The target is an LTXXQ motif family protein from Rhizobiaceae, and the binder is a 67-residue minibinder.

Target sequence: MMRSLLSPAAQLSRTEDARRQTQKQLQIIERQITRRMTAILPQIARRQSGYRRGKAPDGRTLLERYRANLAGITAERQPEVDALSRRLARQEAAIAALRDRLSLSEAYPHTNREG

Starting binder sequence: MSIIERIVKKFLTMIKESIRNRLRFVPVDGGNEERVRERRRSIIRSSIDFYFKLFITFFEVYEKISS

Structure prediction before any mutation:
């Protein structure tokens, strides 16, 4: 915690980078979920078409199985998503505070050092 | 109601719930309204993009089975 050694502009830049990293982590989780659903779906479809030879494909059963698997996979990752979402909220608040500090410095400048 | 309409409605429901869950962490205290609006918009867009990919993945397999 070396806040006294960084200017507000430097602190803002570092916090914006941290926020970007947190967003990236959330996107990675979404991609992991999508990959798992892509891998599972042919297996679900194969089971449906294997022995149950009703003339029309059972779209309701496929949809419900997809939904149930997605709900389960999402629930597994939800604590991680929630933790990252809370971190993102804290980072946004810190960014807003730092931007307000920098805006006040511009509105009340001490640019004249030649007195 | 057609099976396609049922699929679309189900995905729309999942999108709405995802947005609601993610918005839980956006501050209600509106000191920075513009920044809050940007974050809400980002969350909504991200949720739509995520579920659209899931929808396309599902639909491609569904069409393959039903053909």

All structures and binding effects reported here were computed from models, and none has been tested at the bench.

### Trial 1: I7V/L54M

Both mutations trimmed or reshaped aliphatic side chains on the binder. Ile7, in helix 1, packed against target Leu63. Leu54, in helix 2, sat against target Met37 and Leu70, while its backbone hydrogen-bonded to target Tyr66. For the variant I7V/L54M, the model gave a large predicted affinity loss, and the starting design remained the incumbent. Val7 kept Leu63, and Met54 kept its old contacts, the backbone hydrogen bond included, while adding target Thr34 and the Tyr66 side chain. Binder Arg35 lost target Ala96. The contacts do not account for so large a drop.

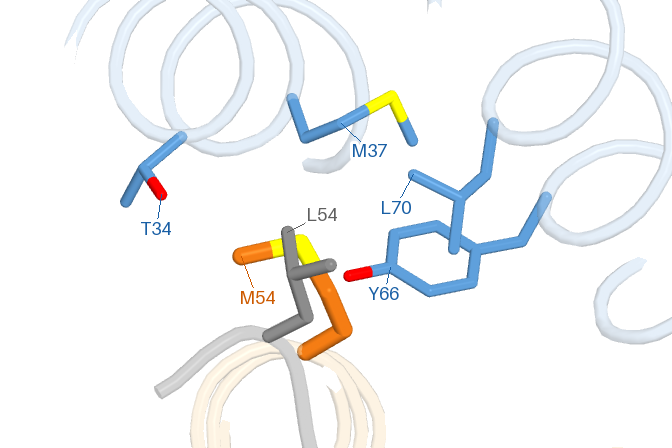
Close-up of L54M with target Thr34, Met37, Tyr66 and Leu70; the old side chain is gray, the new one orange and the target's residues blue. Only one of the repeated predictions is pictured each time, with dashes for its possible hydrogen bonds; some don't hold up in repeat predictions, and the text doesn't count them.

### Trial 2: R6I/G31M

Arg6, in helix 1 of the binder, lay against target Arg60, placing two positive charges close together. Gly31, in the loop between the helices, had no steady target contact. When R6I/G31M was modeled, the complex with the target was stabilized, and this mutant became the incumbent. Ile6 still packed on Arg60, and Met31 now reached target Ala96. Removing a like-charge clash and adding a hydrophobic contact plausibly both helped, though the two mutations were not separated.

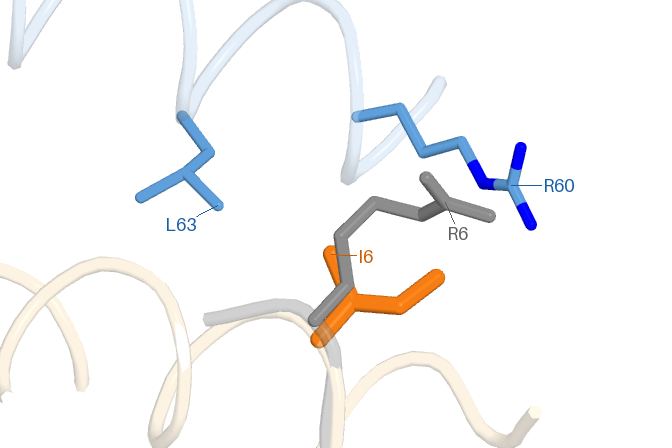
Close-up of R6I with target Arg60 and Leu63.

### Trial 3: M14S/R22Y

Met14, in helix 1, made only slight contact with target Arg67 and Leu70. Arg22, further along the same helix, formed a salt bridge with target Glu30. With M14S/R22Y, the binder may well bind the target far less avidly, according to the model, so the incumbent stood. The binder could no longer be placed with confidence, leaving no new contacts to interpret. A likely contributor is that tyrosine carries no charge to pair with Glu30.

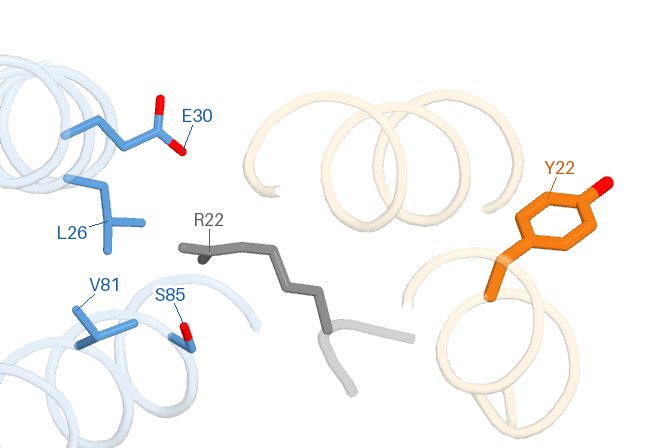
Close-up of R22Y, laid onto the earlier design's pose, with target Leu26, Glu30, Val81 and Ser85.

### Trial 4: I6Q/F25L

Ile6 packed on target Arg60. Phe25, near the end of helix 1, covered target Asp82, Ser85 and Arg86. The variant I6Q/F25L showed a large predicted affinity loss, and the incumbent was retained. Gln6 kept its packing on Arg60 and added a hydrogen bond to it, but Leu25 kept only a marginal touch on Asp82. Binder Tyr62 also lost target Leu62. The smaller, non-aromatic side chain at position 25 probably gave up needed contact surface.

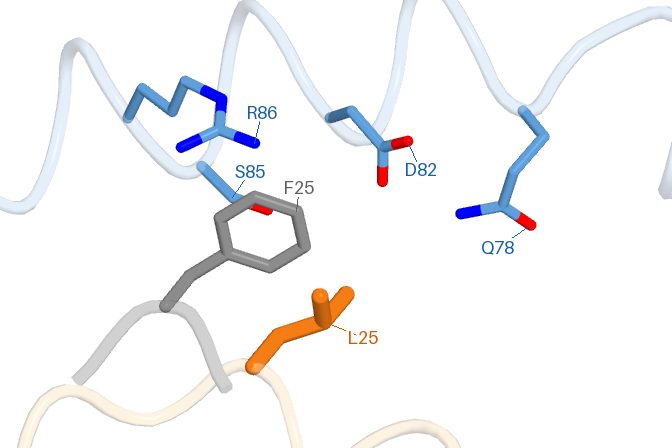
Close-up of F25L with target Gln78, Asp82, Ser85 and Arg86.

### Trial 5: F11S/R22V/F50W

Phe11, in helix 1, packed on target Tyr66; Arg22 held its salt bridge with target Glu30; and Phe50, in helix 2, packed on target Glu30 and Ile33. When F11S/R22V/F50W was modeled, the complex with the target was strongly destabilized, and the incumbent did not change. No reliable binding pose emerged. Serine offers little to an aromatic neighbor and valine cannot pair with a glutamate, so either could have contributed; the trial does not say which mattered most.

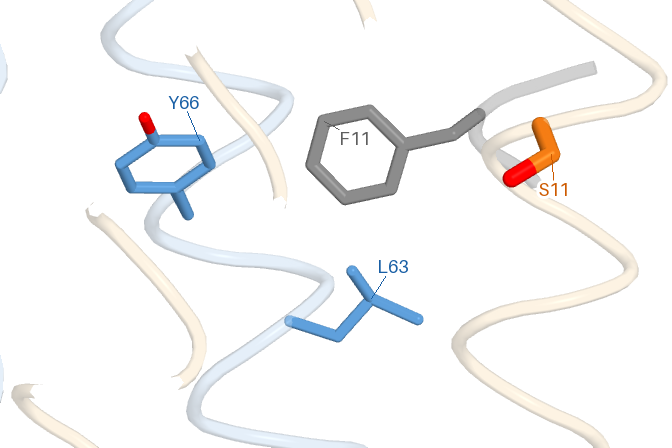
Close-up of F11S, laid onto the earlier design's pose, with target Leu63 and Tyr66.

### Trial 6: F25Y/F58W/I65V

Phe25 lay on target Asp82, Ser85 and Arg86. Phe58, in helix 2, was surrounded by target Leu41, Leu62, Leu63 and Tyr66. Ile65, near the binder's C-terminus, packed on target Ala45 and Pro57. With F25Y/F58W/I65V, the binder may well bind the target much less avidly, by the model's estimate, and the incumbent was kept. The modeled pose was not trustworthy. Tryptophan is bulkier than phenylalanine and may not have fitted among the leucines, but three mutations came together and none can be singled out.

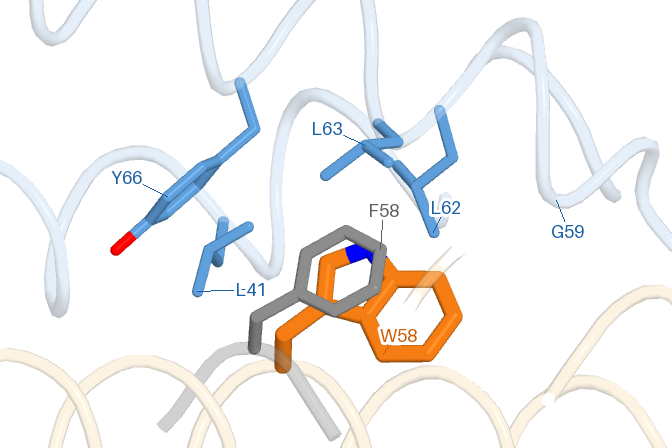
Close-up of F58W with target Leu41, Gly59, Leu62, Leu63 and Tyr66.

### Trial 7: M14F/P27D/S66D

All three binder residues began with only slight contacts: Met14 with target Arg67 and Leu70, Pro27 in the loop with target Ala89, and Ser66 at the C-terminal end with target Pro57. The variant M14F/P27D/S66D gave a plain predicted affinity loss, and the incumbent held. Phe14 packed on target Leu70 and Ala71, but Asp27 and Asp66 had no steady partner. Elsewhere, binder Arg39 gained a salt bridge with target Glu92, while Ile3 lost Gly59 and Tyr62 lost Leu62. One possible reason is that the aspartates put charge beside nonpolar target residues.

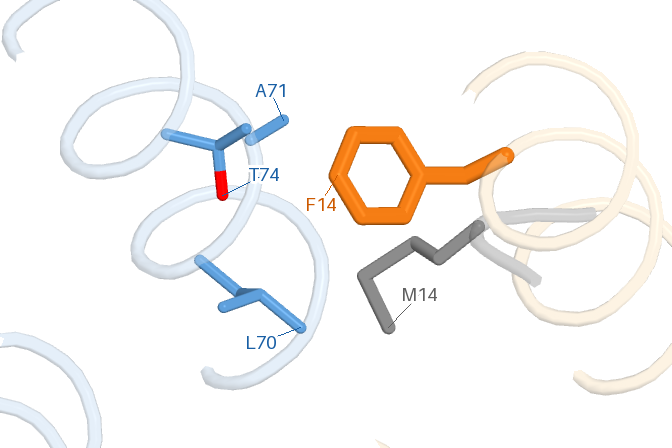
Close-up of M14F, with the old binder laid onto the new pose, and target Leu70, Ala71 and Thr74.

### Trial 8: S42T/V61L/S66I

Ser42, in helix 2, had no steady target contact. Val61, in the same helix, packed on target Leu41, and Ser66 grazed target Pro57. When S42T/V61L/S66I was modeled, the complex with the target was strongly destabilized, leaving the incumbent in place. The model could not settle on a dependable pose. All three replacements were modest in size, and the earlier contacts do not explain the result.

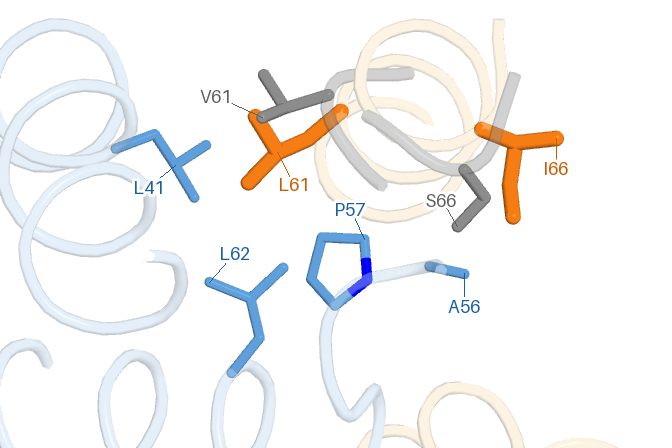
Close-up of V61L and S66I, laid onto the earlier design's pose, with target Leu41, Ala56, Pro57 and Leu62.

### Trial 9: Y51T/L54V/I65P

Tyr51 brushed target Leu70; Leu54 packed on target Met37 and Leu70, with its backbone hydrogen-bonded to Tyr66; and Ile65 packed on target Ala45 and Pro57. All three lie in helix 2. With Y51T/L54V/I65P, the binder may well bind the target far less avidly, the model suggested, and the incumbent stayed. Confidence in the pose was lost. Proline generally disfavors helix, and the other two side chains became smaller, so several causes are possible.

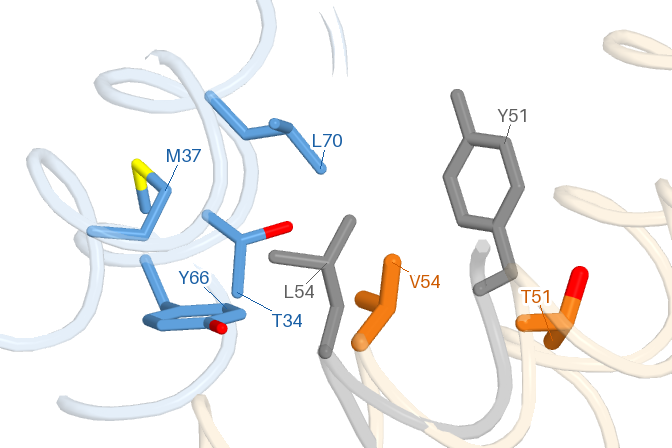
Close-up of L54V and Y51T, laid onto the earlier design's pose, with target Thr34, Met37, Tyr66 and Leu70.

### Trial 10: I3Y/R35L/F58I

Ile3, at the start of helix 1, packed on target Gly59 and Arg60. Arg35, early in helix 2, lay against target Arg99 despite their like charges. Phe58 filled the site formed by target Leu41, Leu62, Leu63 and Tyr66. The variant I3Y/R35L/F58I showed a large predicted affinity loss, and the incumbent was not replaced. Again the pose was unreliable. Isoleucine is smaller than phenylalanine and lacks its ring, which may have left the position 58 site poorly filled.

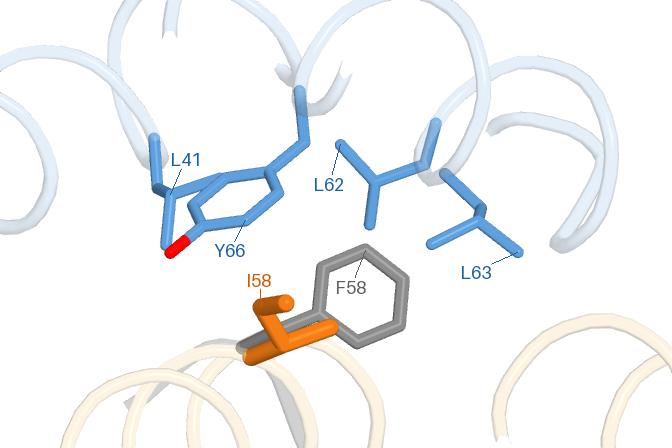
Close-up of F58I with target Leu41, Leu62, Leu63 and Tyr66.

### Trial 11: R22E/R39K/S46A

Arg22 formed the salt bridge with target Glu30. Arg39, in helix 2, packed on target Leu88 with target Arg19 nearby, and Ser46 lightly touched Glu30. When R22E/R39K/S46A was modeled, the complex with the target was strongly destabilized, and the incumbent carried on. No confident placement remained. Glutamate at position 22 would set a negative charge near Glu30 in place of an attraction, a probable contributor.

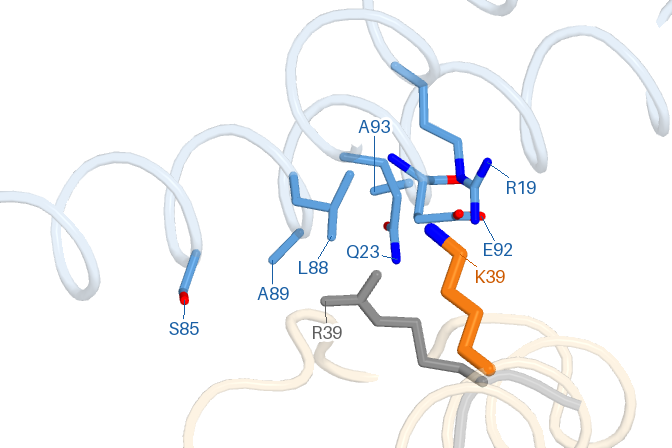
Close-up of R39K, laid onto the earlier design's pose, with target Arg19, Gln23, Ser85, Leu88, Ala89, Glu92 and Ala93.

### Trial 12: K10M/R22F

Lys10, in helix 1, packed on target Leu63, and Arg22 held target Glu30. With K10M/R22F, the binder may well bind the target much less avidly, as modeled, and the incumbent remained. Here the new contacts could be read: Met10 kept Leu63 and added target Arg67, while Phe22 packed on target Val81 and Ser85. The salt bridge was gone, and the added packing evidently did not compensate, which suggests that the charge at position 22 matters.

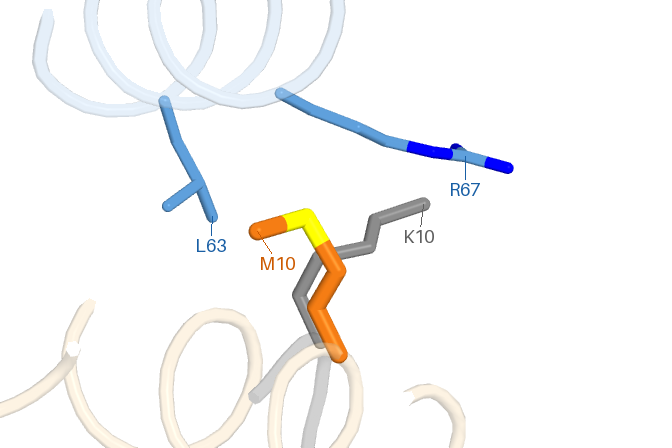
Close-up of K10M with target Leu63 and Arg67.

### Trial 13: K10S/R39I/S66N

Lys10 packed on target Leu63, Arg39 sat on target Leu88 near the like-charged Arg19, and Ser66 grazed target Pro57. The variant K10S/R39I/S66N gave a predicted affinity gain and became the new incumbent. Ser10 kept Leu63 and hydrogen-bonded to target Arg67; Ile39 packed on target Glu92; Asn66 had no steady contact. Binder Met14 now packed on Arg67 and Pro27 on Ala89, while Tyr62 lost Leu62. Removing two positive charges near target arginines may have eased repulsion, though the share of each mutation is unknown.

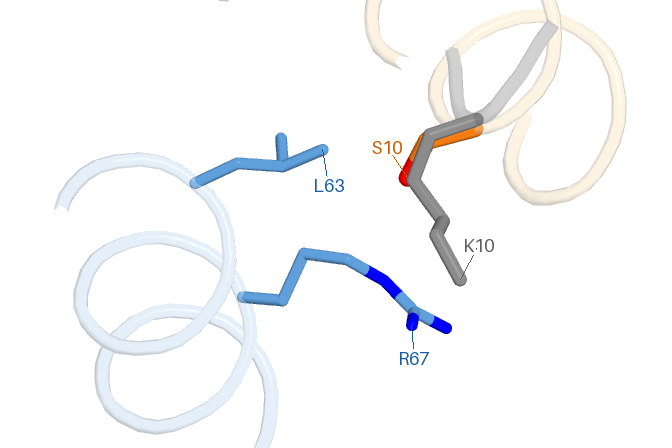
Close-up of K10S with target Leu63 and Arg67.

### Trial 14: S42R/V61L

Ser42 still had no steady target contact, and Val61 packed on target Leu41. When S42R/V61L was modeled, the complex with the target was essentially unaffected, so the incumbent was kept. Arg42 formed a salt bridge with target Glu92 but also lay near target Arg19, and Leu61 added target Ala45 to Leu41. Binder Met31 lost Glu92. Attraction and repulsion around Arg42 may have roughly cancelled. V61L, also present in the failed S42T/V61L/S66I mutant, was tolerated here.

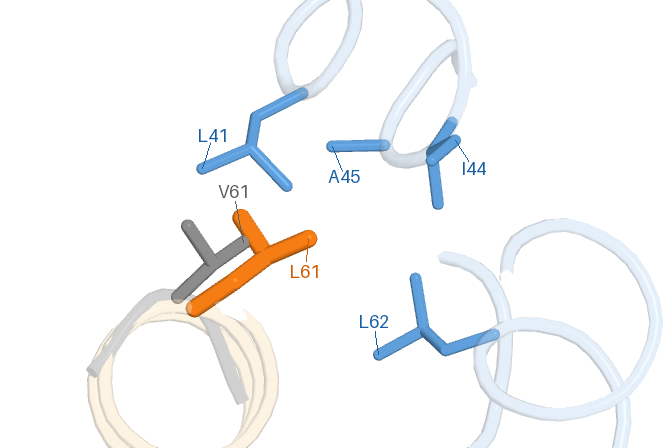
Close-up of V61L with target Leu41, Ile44, Ala45 and Leu62.

### Trial 15: S2T/S42R/S46E

Ser2, at the N-terminus, and Ser42 had no steady target contacts, and Ser46 only brushed target Glu30. With S2T/S42R/S46E, the binder may well bind the target just as before, the model indicated, and the incumbent was unchanged. Thr2 remained without a partner, Arg42 again paired with target Glu92 near Arg19, and Glu46 hydrogen-bonded to target Gln23. The new polar contacts perhaps only balanced the cost of placing charges beside like-charged target residues.

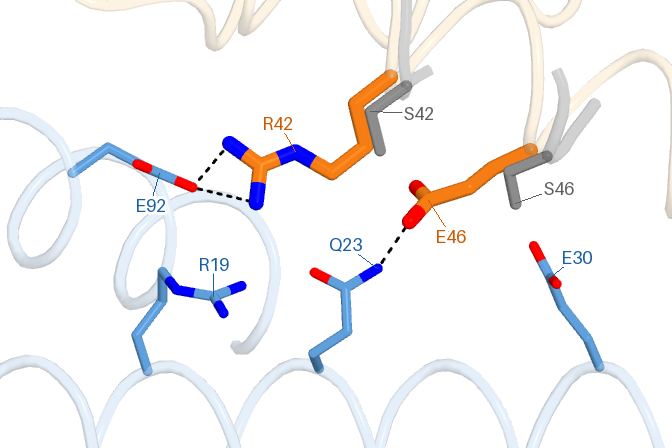
Close-up of S42R and S46E with target Arg19, Gln23, Glu30 and Glu92.

### Trial 16: M14L/F25R/I39K

Met14 packed on target Arg67, Phe25 on target Asp82, Ser85 and Arg86, and Ile39 on target Glu92. The variant M14L/F25R/I39K showed a large predicted affinity loss, and the incumbent survived. Leu14 kept Arg67. Arg25 made a salt bridge with Asp82 and packed on target Gln78, but lost Ser85 and Arg86; Lys39 made a salt bridge with Glu92. Met31 lost both of its target contacts, Glu92 and Ala96. Two new salt bridges did not offset the changes, perhaps because the aromatic packing of Phe25 was lost.

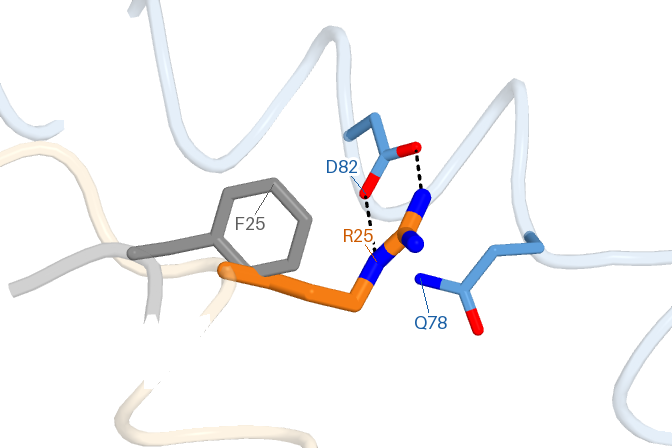
Close-up of F25R, with the old binder laid onto the new pose, and target Gln78 and Asp82.

### Trial 17: I3L/F11Y/F58Q

Ile3 packed on target Gly59 and Arg60, Phe11 on target Tyr66, and Phe58 on target Leu62, Leu63 and Tyr66. When I3L/F11Y/F58Q was modeled, the complex with the target was strongly destabilized, and the incumbent stood. The binder adopted a different pose. Leu3 added Leu63, Tyr11 moved to target Leu70, and Gln58 touched target Met37 and Tyr66, with a hydrogen bond to the latter. Polar glutamine is a poor replacement for phenylalanine beside leucines, a plausible cause of the shift.

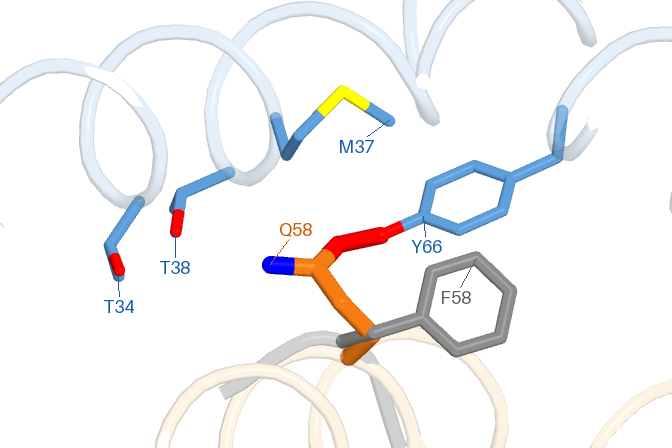
Close-up of F58Q, with the old binder laid onto the new pose, and target Thr34, Met37, Thr38 and Tyr66.

### Trial 18: M14D/R35K

Met14 packed on target Arg67. Arg35 formed a salt bridge with target Glu92, although target Arg19 and Arg99 were close. With M14D/R35K, the binder may well bind the target less avidly, by a plain margin in the model, and the incumbent was retained. Asp14 formed a salt bridge with Arg67, but Ser10 lost its hydrogen bond to that residue. Lys35 stayed near Arg99 without the Glu92 salt bridge, and Met31 also lost Glu92. The weaker hold on Glu92 may explain part of the loss.

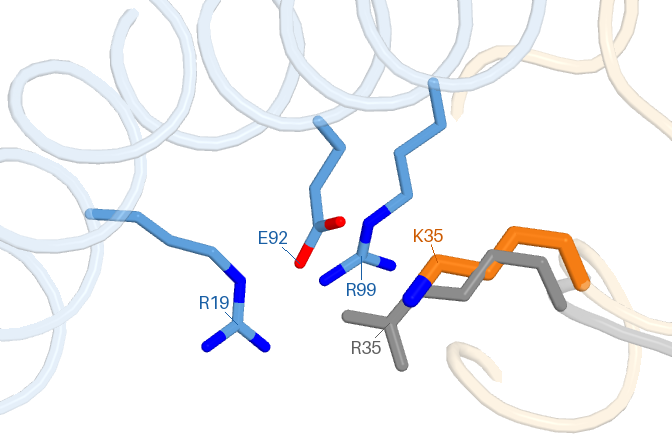
Close-up of R35K with target Arg19, Glu92 and Arg99.

### Overall best

The best design by prediction was the mutant from trial 13, which carried R6I/K10S/G31M/R39I/S66N relative to the start.

Final binder sequence: MSIIEIIVKSFLTMIKESIRNRLRFVPVDGMNEERVREIRRSIIRSSIDFYFKLFITFFEVYEKINS

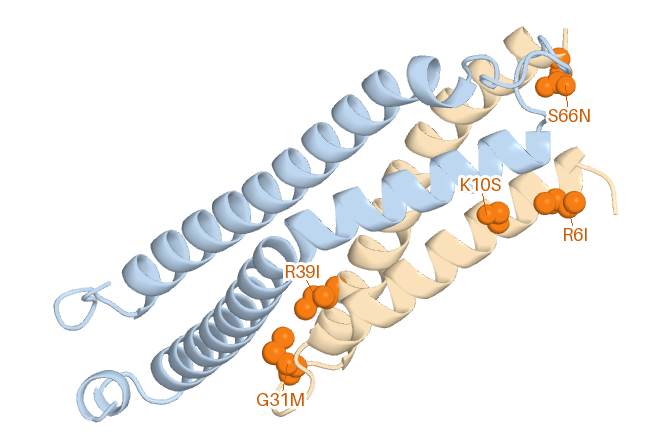
The whole final complex, with the target pale blue, the binder pale orange and the side chains that differ from the start shown as orange spheres.

### What this target wants from a binder

The predictions favor an aromatic and aliphatic core flanked by selective charge pairing. Position 58 calls for phenylalanine among target Leu62, Leu63 and Tyr66: every mutant with tryptophan, isoleucine or glutamine there fell sharply. Position 25 likewise favors phenylalanine over leucine, tyrosine or arginine. Leu54 and Phe11 also appear worth keeping, though their replacements were always tested in company.

At position 22 the predictions favor arginine opposite target Glu30. Tyrosine, valine, glutamate and phenylalanine all appeared in mutants with large losses, although never alone. Arg35 may serve similarly near Glu92.

Elsewhere, extra positive charge near target Arg19, Arg60 and Arg67 seems best avoided. Isoleucine at positions 6 and 39, serine at 10 and methionine at 31 all arrived in improved combinations. Lysine at 39 featured only in losing ones, even when it paired with Glu92. Met14 is best left alone, since no mutant that changed it improved. Position 42 tolerated arginine and position 61 tolerated leucine, without evident benefit. New polar contacts, then, should be added without giving up the buried packing or the Arg22 salt bridge.